User: The target is an MmcQ/YjbR family DNA-binding protein from Actinomycetes.

Target sequence: MAGWDDVRRIALDLPGVVEEDNGRTLSWRVGSTAFAWQRVLRRAERELLGGTAPEGPALGLRTADPAVVDALVLAQPDVYFTVAGYGVHPMVLLRVEAAAVEELDEALTEAWLCRAPRRLREELLGG

Starting minibinder, 77 residues: MPEPIREFLKRNANNADEVVEEIAEEGKLTEEEIELLFYLLDDGPAFSAEEIVAILKKESERLYDILMGYVKEVESQ

Here is the predicted structure of the unmutated complex.
Amino acid sequence: MAGWDDVRRIALDLPGVVEEDNGRTLSWRVGSTAFAWQRVLRRAERELLGGTAPEGPALGLRTADPAVVDALVLAQPDVYFTVAGYGVHPMVLLRVEAAAVEELDEALTEAWLCRAPRRLREELLGG
Amino acid sequence: MPEPIREFLKRNANNADEVVEEIAEEGKLTEEEIELLFYLLDDGPAFSAEEIVAILKKESERLYDILMGYVKEVESQ
């Protein structure tokens, strides 16, 4: 299953990605915003998740819209989840240790596509 | 562009619990405003400055004003 080294490798291979470190967590930005970030769960969030809470941070990922979030959680509830306040926003949390590397690759690429400027999207897609 | 609020949130993201406690007490924030502030601190990197301001003005202009007060106090002379 995947680890944070896989997250970093996959994200940094995408065009125009910058890794940022705020002193506590990493994030991966394209343009002016992050498409992926380490999301430390607050105590109340961990308590609601119980035994399904990841041991460390979750991977936050931008999605195209809120319907994508619902589809991901429904299809792979062991991998994807949300916390309170996420229900109307196009972002989802991923348990890195529960994901296959191939799933992680797809998820990071899709998130990047949500935020990448047109020029960089064309570079990736051969446009 | 109101870049100062995004920078304030980014600077305080790694200390969110303490920052929210202070702002919530001083501003007497509602539970909804507290949740919004946590959301912006924890997940703020995902948003542009314009998106953050739009979210604040739509959900709680009062919280926007409070945050602008904190930013302006640092910059104002």

What is the site like?

Advisor: The target's strands present Ala34, Trp37 and Met91, with Tyr86 and His89 in a loop. These nonpolar and aromatic groups share the site with its positively charged Arg39, Arg42, Arg62 and Arg115. The binder meets them mainly through helix 3. Every structure and outcome here comes from computation, not measurement. Each variant is built on and compared with the best design so far, called the reference.

User: What is the predicted binding consequence of A16K?

Advisor: Decline. The binder's Ala16, in helix 2, has no steady target contact, yet with lysine the binder cannot be placed confidently. A long, positive side chain may fit poorly near an arginine-rich site, though no contact establishes that.

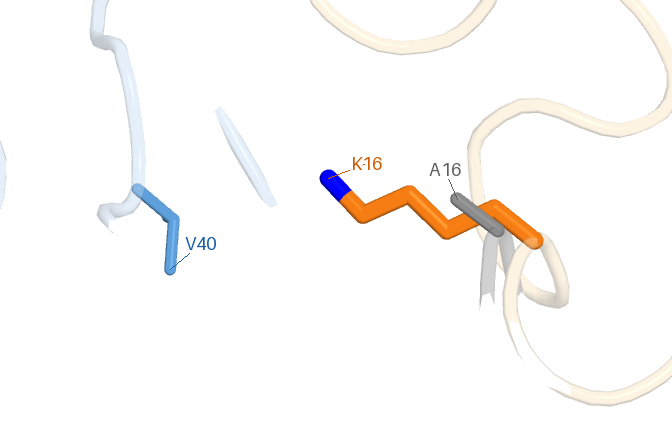
A16K near target Val40, with the old side chain gray, the new one orange and the target's residues blue. Dashes in these pictures mark polar contacts in a single prediction; the discussion ignores those that don't recur across predictions.

User: Does A13M with F38Y raise, lower or preserve predicted binding?

Advisor: It preserves it. In binder helix 1, Ala13 grazes target Asn22, and methionine only brushes Asn22 and Thr25. In helix 3, tyrosine rests against target Arg42 as Phe38 does. Neither change is kept.

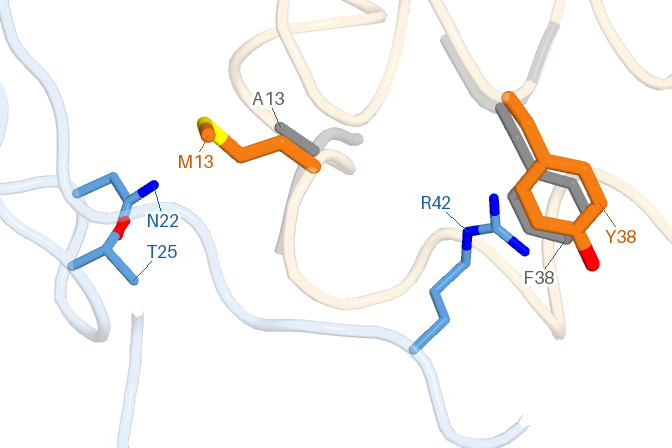
A13M and F38Y with target Asn22, Thr25 and Arg42.

User: What happens to affinity with F38Y alone?

Advisor: Predicted affinity holds steady. Either ring lies against target Arg42, so the added hydroxyl seems to offer little. The starting design remains the reference.

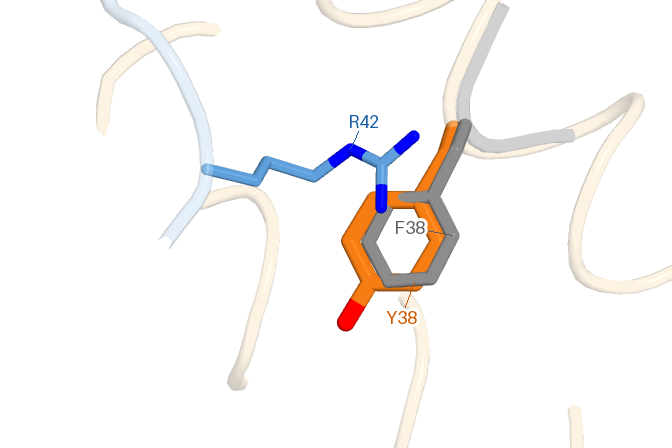
F38Y with target Arg42.

User: How would you sum up the effect of D43K?

Advisor: A large decline in predicted binding. Asp43, in binder helix 3, hydrogen-bonds to target Trp37 and Tyr86, forms a salt bridge with Arg39, and nestles against Tyr86 and Met91. With lysine, no reliable arrangement emerges. Lysine cannot accept those hydrogen bonds and probably repels Arg39.

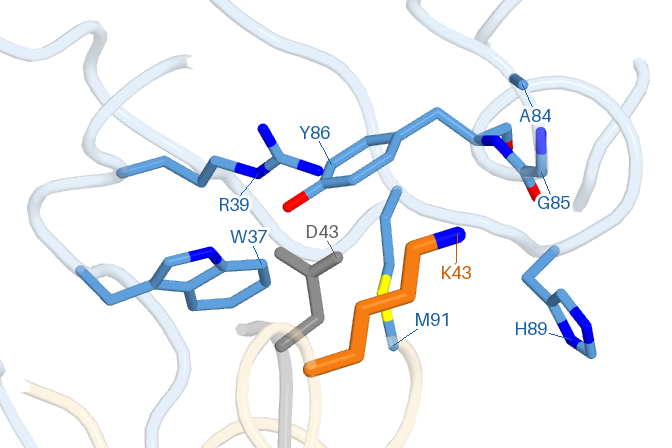
D43K with target residues including Trp37, Arg39, Tyr86 and Met91.

User: Does E26K raise, lower or preserve binding?

Advisor: It raises it, in the prediction. Neither glutamate nor lysine at this helix 2 position makes a steady target contact. Elsewhere, binder Asp17 gains a salt bridge with target Arg42, binder Asp42 is no longer near the like-charged target Glu45, and binder Tyr39 loses its packing against target Met91. Any benefit appears indirect, perhaps through the acidic binder's charge balance. This variant becomes the reference.

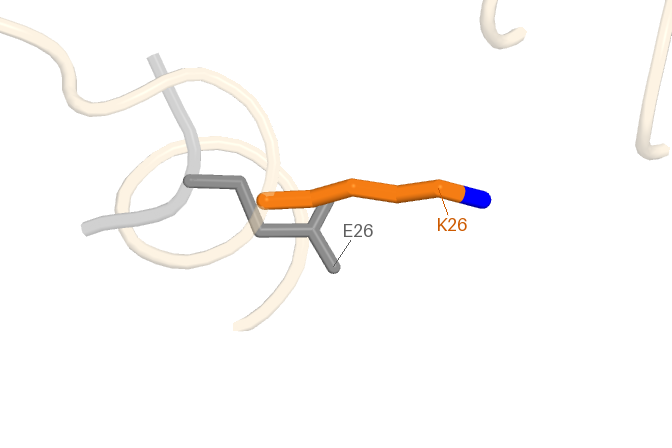
E26K, with no target residue close enough to draw.

User: What is the expected consequence of A46G for binding?

Advisor: Decline. In the reference, Ala46 of binder helix 3 sets its methyl group against target Trp37 and Met91, while its backbone hydrogen-bonds to Arg62 and Arg115. Glycine keeps the backbone bonds but loses the packing, suggesting that even this small nonpolar group matters. Glycine may also loosen the helix.

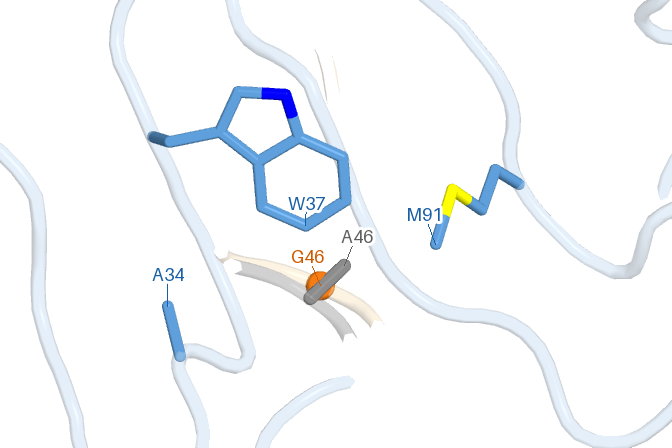
A46G with target Ala34, Trp37 and Met91.

User: What happens to affinity when F38W is introduced?

Advisor: Computed affinity falls. Tryptophan still leans on target Arg42, but binder Asn14 loses its packing against target Arg24, and binder Asp17 loses its salt bridge to Arg42. The larger ring may disturb the neighboring contacts.

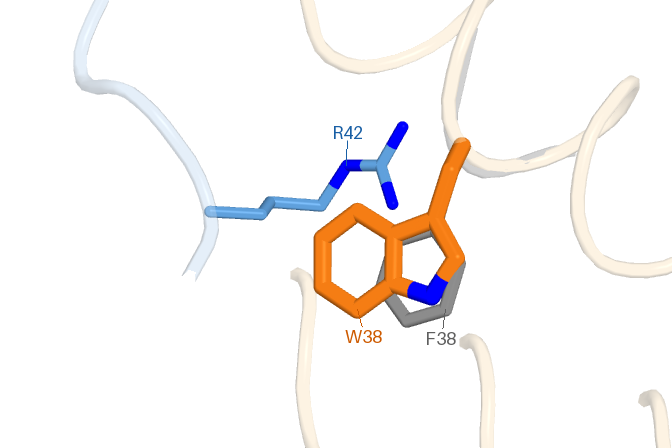
F38W with target Arg42.

User: Briefly, what does D43F do to binding?

Advisor: A steep decline is predicted. The binder has no dependable placement once phenylalanine replaces Asp43. The ring might seem suited to target Trp37 and Tyr86, but it cannot reproduce aspartate's hydrogen bonds to them or its salt bridge to Arg39. Together with D43K, this suggests a need for a small, negative hydrogen-bond acceptor.

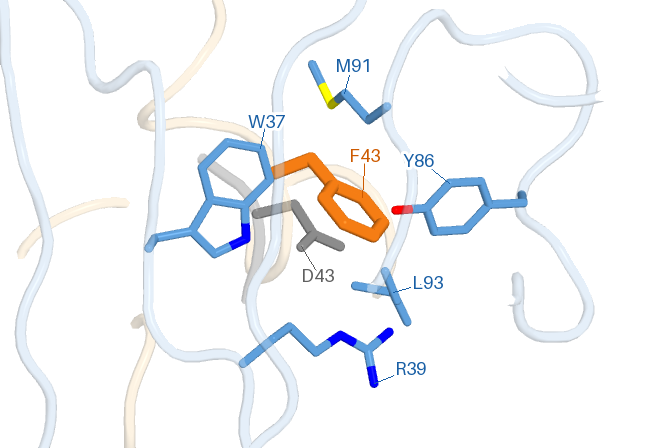
D43F with target Trp37, Arg39, Tyr86, Met91 and Leu93.

User: Is binding raised, lowered or preserved by A46L?

Advisor: Predicted binding is lowered sharply. Binder Ala46 fits against target Trp37 and Met91, whereas leucine leaves the complex without a trustworthy structure. Since glycine also does worse, the space probably accommodates a methyl group and little more.

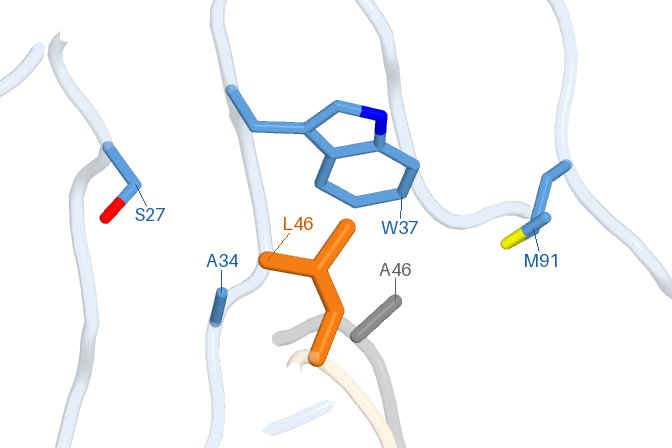
A46L with target Ser27, Ala34, Trp37 and Met91.

User: How does affinity respond to I55S?

Advisor: Modelled affinity falls. Ile55, in binder helix 4, sits against target His89, which the short, polar serine hardly reaches. Binder Tyr39 regains contact with target Met91, but binder Asp17 loses its bridge to Arg42, and binder Ala46 its backbone bond to Arg62. Nonpolar contact with His89 seems useful.

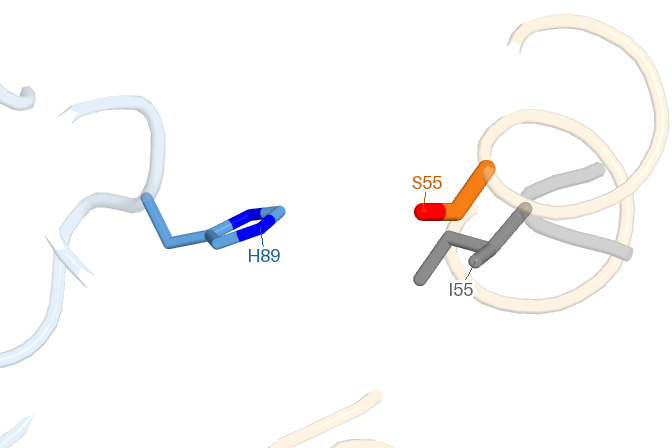
I55S with target His89.

User: What verdict describes the predicted binding effect of K10R with I55H?

Advisor: Decline. In binder helix 1, Lys10 skims target Glu20, and arginine adds only glancing contact with Asn22 and Ser32. Histidine gives up Ile55's packing against target His89. Salt bridges from binder Asp17 to target Arg42 and binder Glu51 to target Arg62 disappear, and binder Asp42 again approaches target Glu45. The resemblance to I55S points toward position 55, but neither change is tested alone.

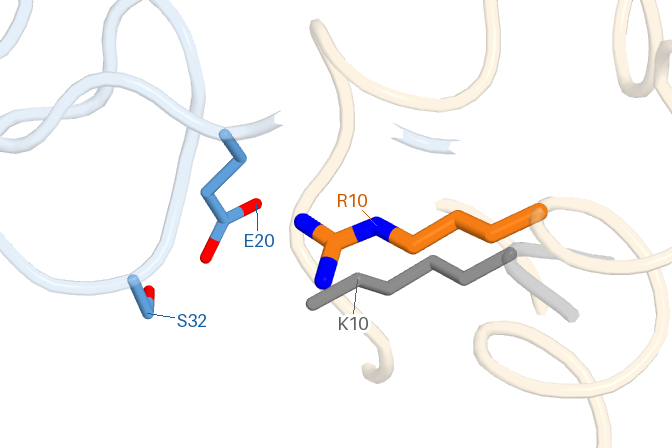
K10R with target Glu20 and Ser32.

User: Does P45V raise, lower or preserve binding?

Advisor: It is predicted to raise it. Pro45, in binder helix 3, shares a backbone hydrogen bond with target Ala34. Valine keeps that bond and adds packing against Ala34 and Trp37, although binder Glu51 loses its bridge to target Arg62. The branched side chain plausibly covers this nonpolar patch better. P45V joins E26K in the reference.

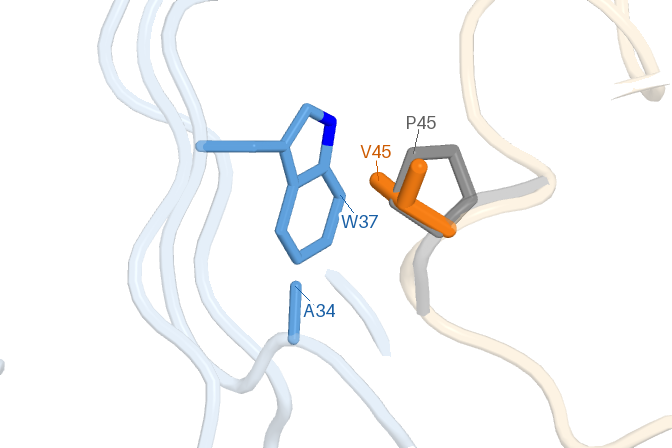
P45V with target Ala34 and Trp37.

User: What happens to affinity with A16N and F38D together?

Advisor: Predicted affinity falls a long way. Asparagine loses binder Ala16's faint contact with target Arg42. Aspartate at 38 keeps the packing against Arg42 and adds a salt bridge, but binder Asp17 loses its own bridge there. Binder Asn14 trades its hydrogen bond to target Asn22's backbone for bonding and packing with Thr25, and binder Glu51 regains target Arg62. A new salt bridge may merely displace another, though the blame cannot be divided between these changes.

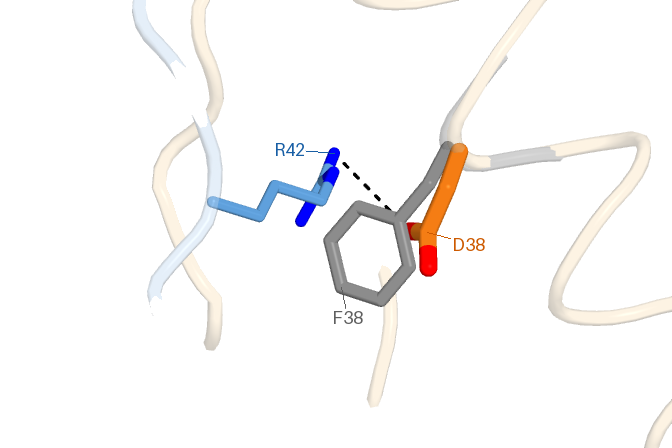
F38D with target Arg42.

User: What is the computed binding consequence of E18K with G69A?

Advisor: Improvement. Neither binder position, 18 in helix 2 or 69 in helix 5, holds a steady target contact before or after, so contacts do not explain it. Alanine generally favors helices more than glycine, and lysine reduces the binder's negative charge, so either or both could contribute. Both enter the reference.

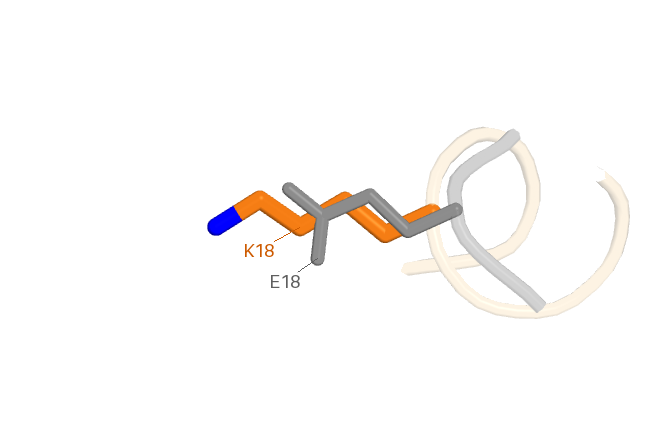
E18K, with no target residue near enough to show.

User: Does R6S raise, lower or preserve predicted binding?

Advisor: It preserves it. Arg6, in binder helix 1, hydrogen-bonds to the backbone of target Ser32. Serine makes no lasting contact, and the reference's salt bridge from binder Lys10 to target Glu20 also goes. These contacts appear dispensable, but the change brings no gain and is not kept.

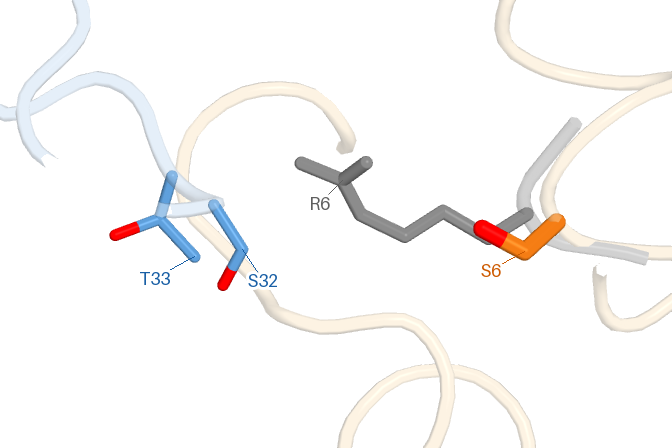
R6S with target Ser32 and Thr33.

User: What happens to affinity when A46W is introduced?

Advisor: Expected affinity drops steeply. Binder Ala46 now touches target Trp37 and bonds through its backbone to Arg115. Tryptophan presses against Ser27, Ala34 and Trp37 but loses that bond. Binder Val45 also loses its backbone bond to target Ala34, binder Asp43 its packing against Tyr86, and binder Lys10 its bridge to Glu20, while binder Glu51 gains one to Arg62. The bulky ring probably pushes helix 3 out of position.

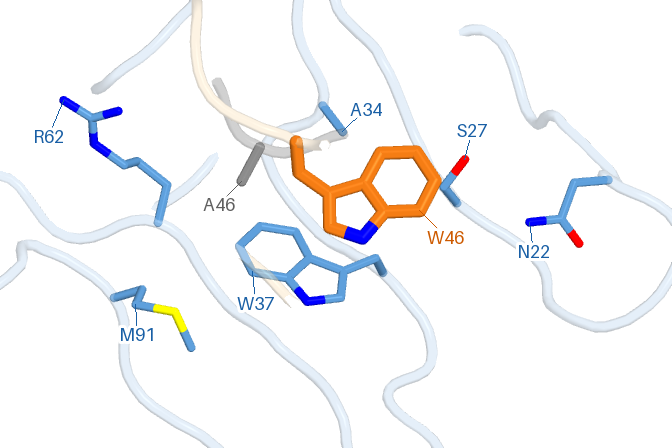
A46W with target residues including Ser27, Ala34 and Trp37.

User: Which design is best overall?

Advisor: The one carrying E18K, E26K, P45V and G69A. Its predicted binding is far better than the starting design's, and its interface is modelled with confidence.

Final sequence: MPEPIREFLKRNANNADKVVEEIAEKGKLTEEEIELLFYLLDDGVAFSAEEIVAILKKESERLYDILMAYVKEVESQ

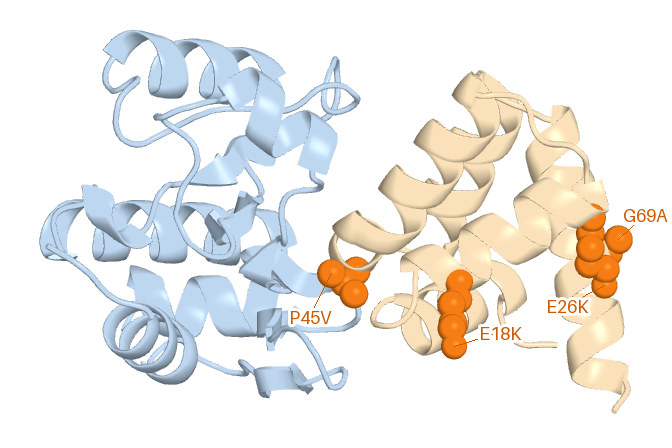
The whole final complex, with the target pale blue, the binder pale orange and side chains that differ from the start as orange spheres.

User: What does this target want from a binder?

Advisor: The predictions favor an interface centered on binder helix 3. Position 43 wants aspartate, to engage target Trp37, Arg39 and Tyr86. Valine at 45 and alanine at 46 supply compact nonpolar packing against target Trp37 while keeping backbone hydrogen bonds. Phenylalanine or tyrosine at 38 suits target Arg42, and isoleucine at 55 suits target His89.

In the final model, binder Tyr39 and Phe47 also cover target His89 and Met91, and binder Asp17, Asp42 and Glu51 pair with target arginines, though no variant changes those positions. Away from the interface, the predictions favor lysine at 26, and lysine at 18 together with alanine at 69.

They disfavor lysine or phenylalanine at 43, glycine or bulky side chains at 46, tryptophan at 38, serine at 55 and lysine at 16, along with the pairs A16N with F38D and K10R with I55H. At the center of this site, a close fit appears to matter more than a larger side chain.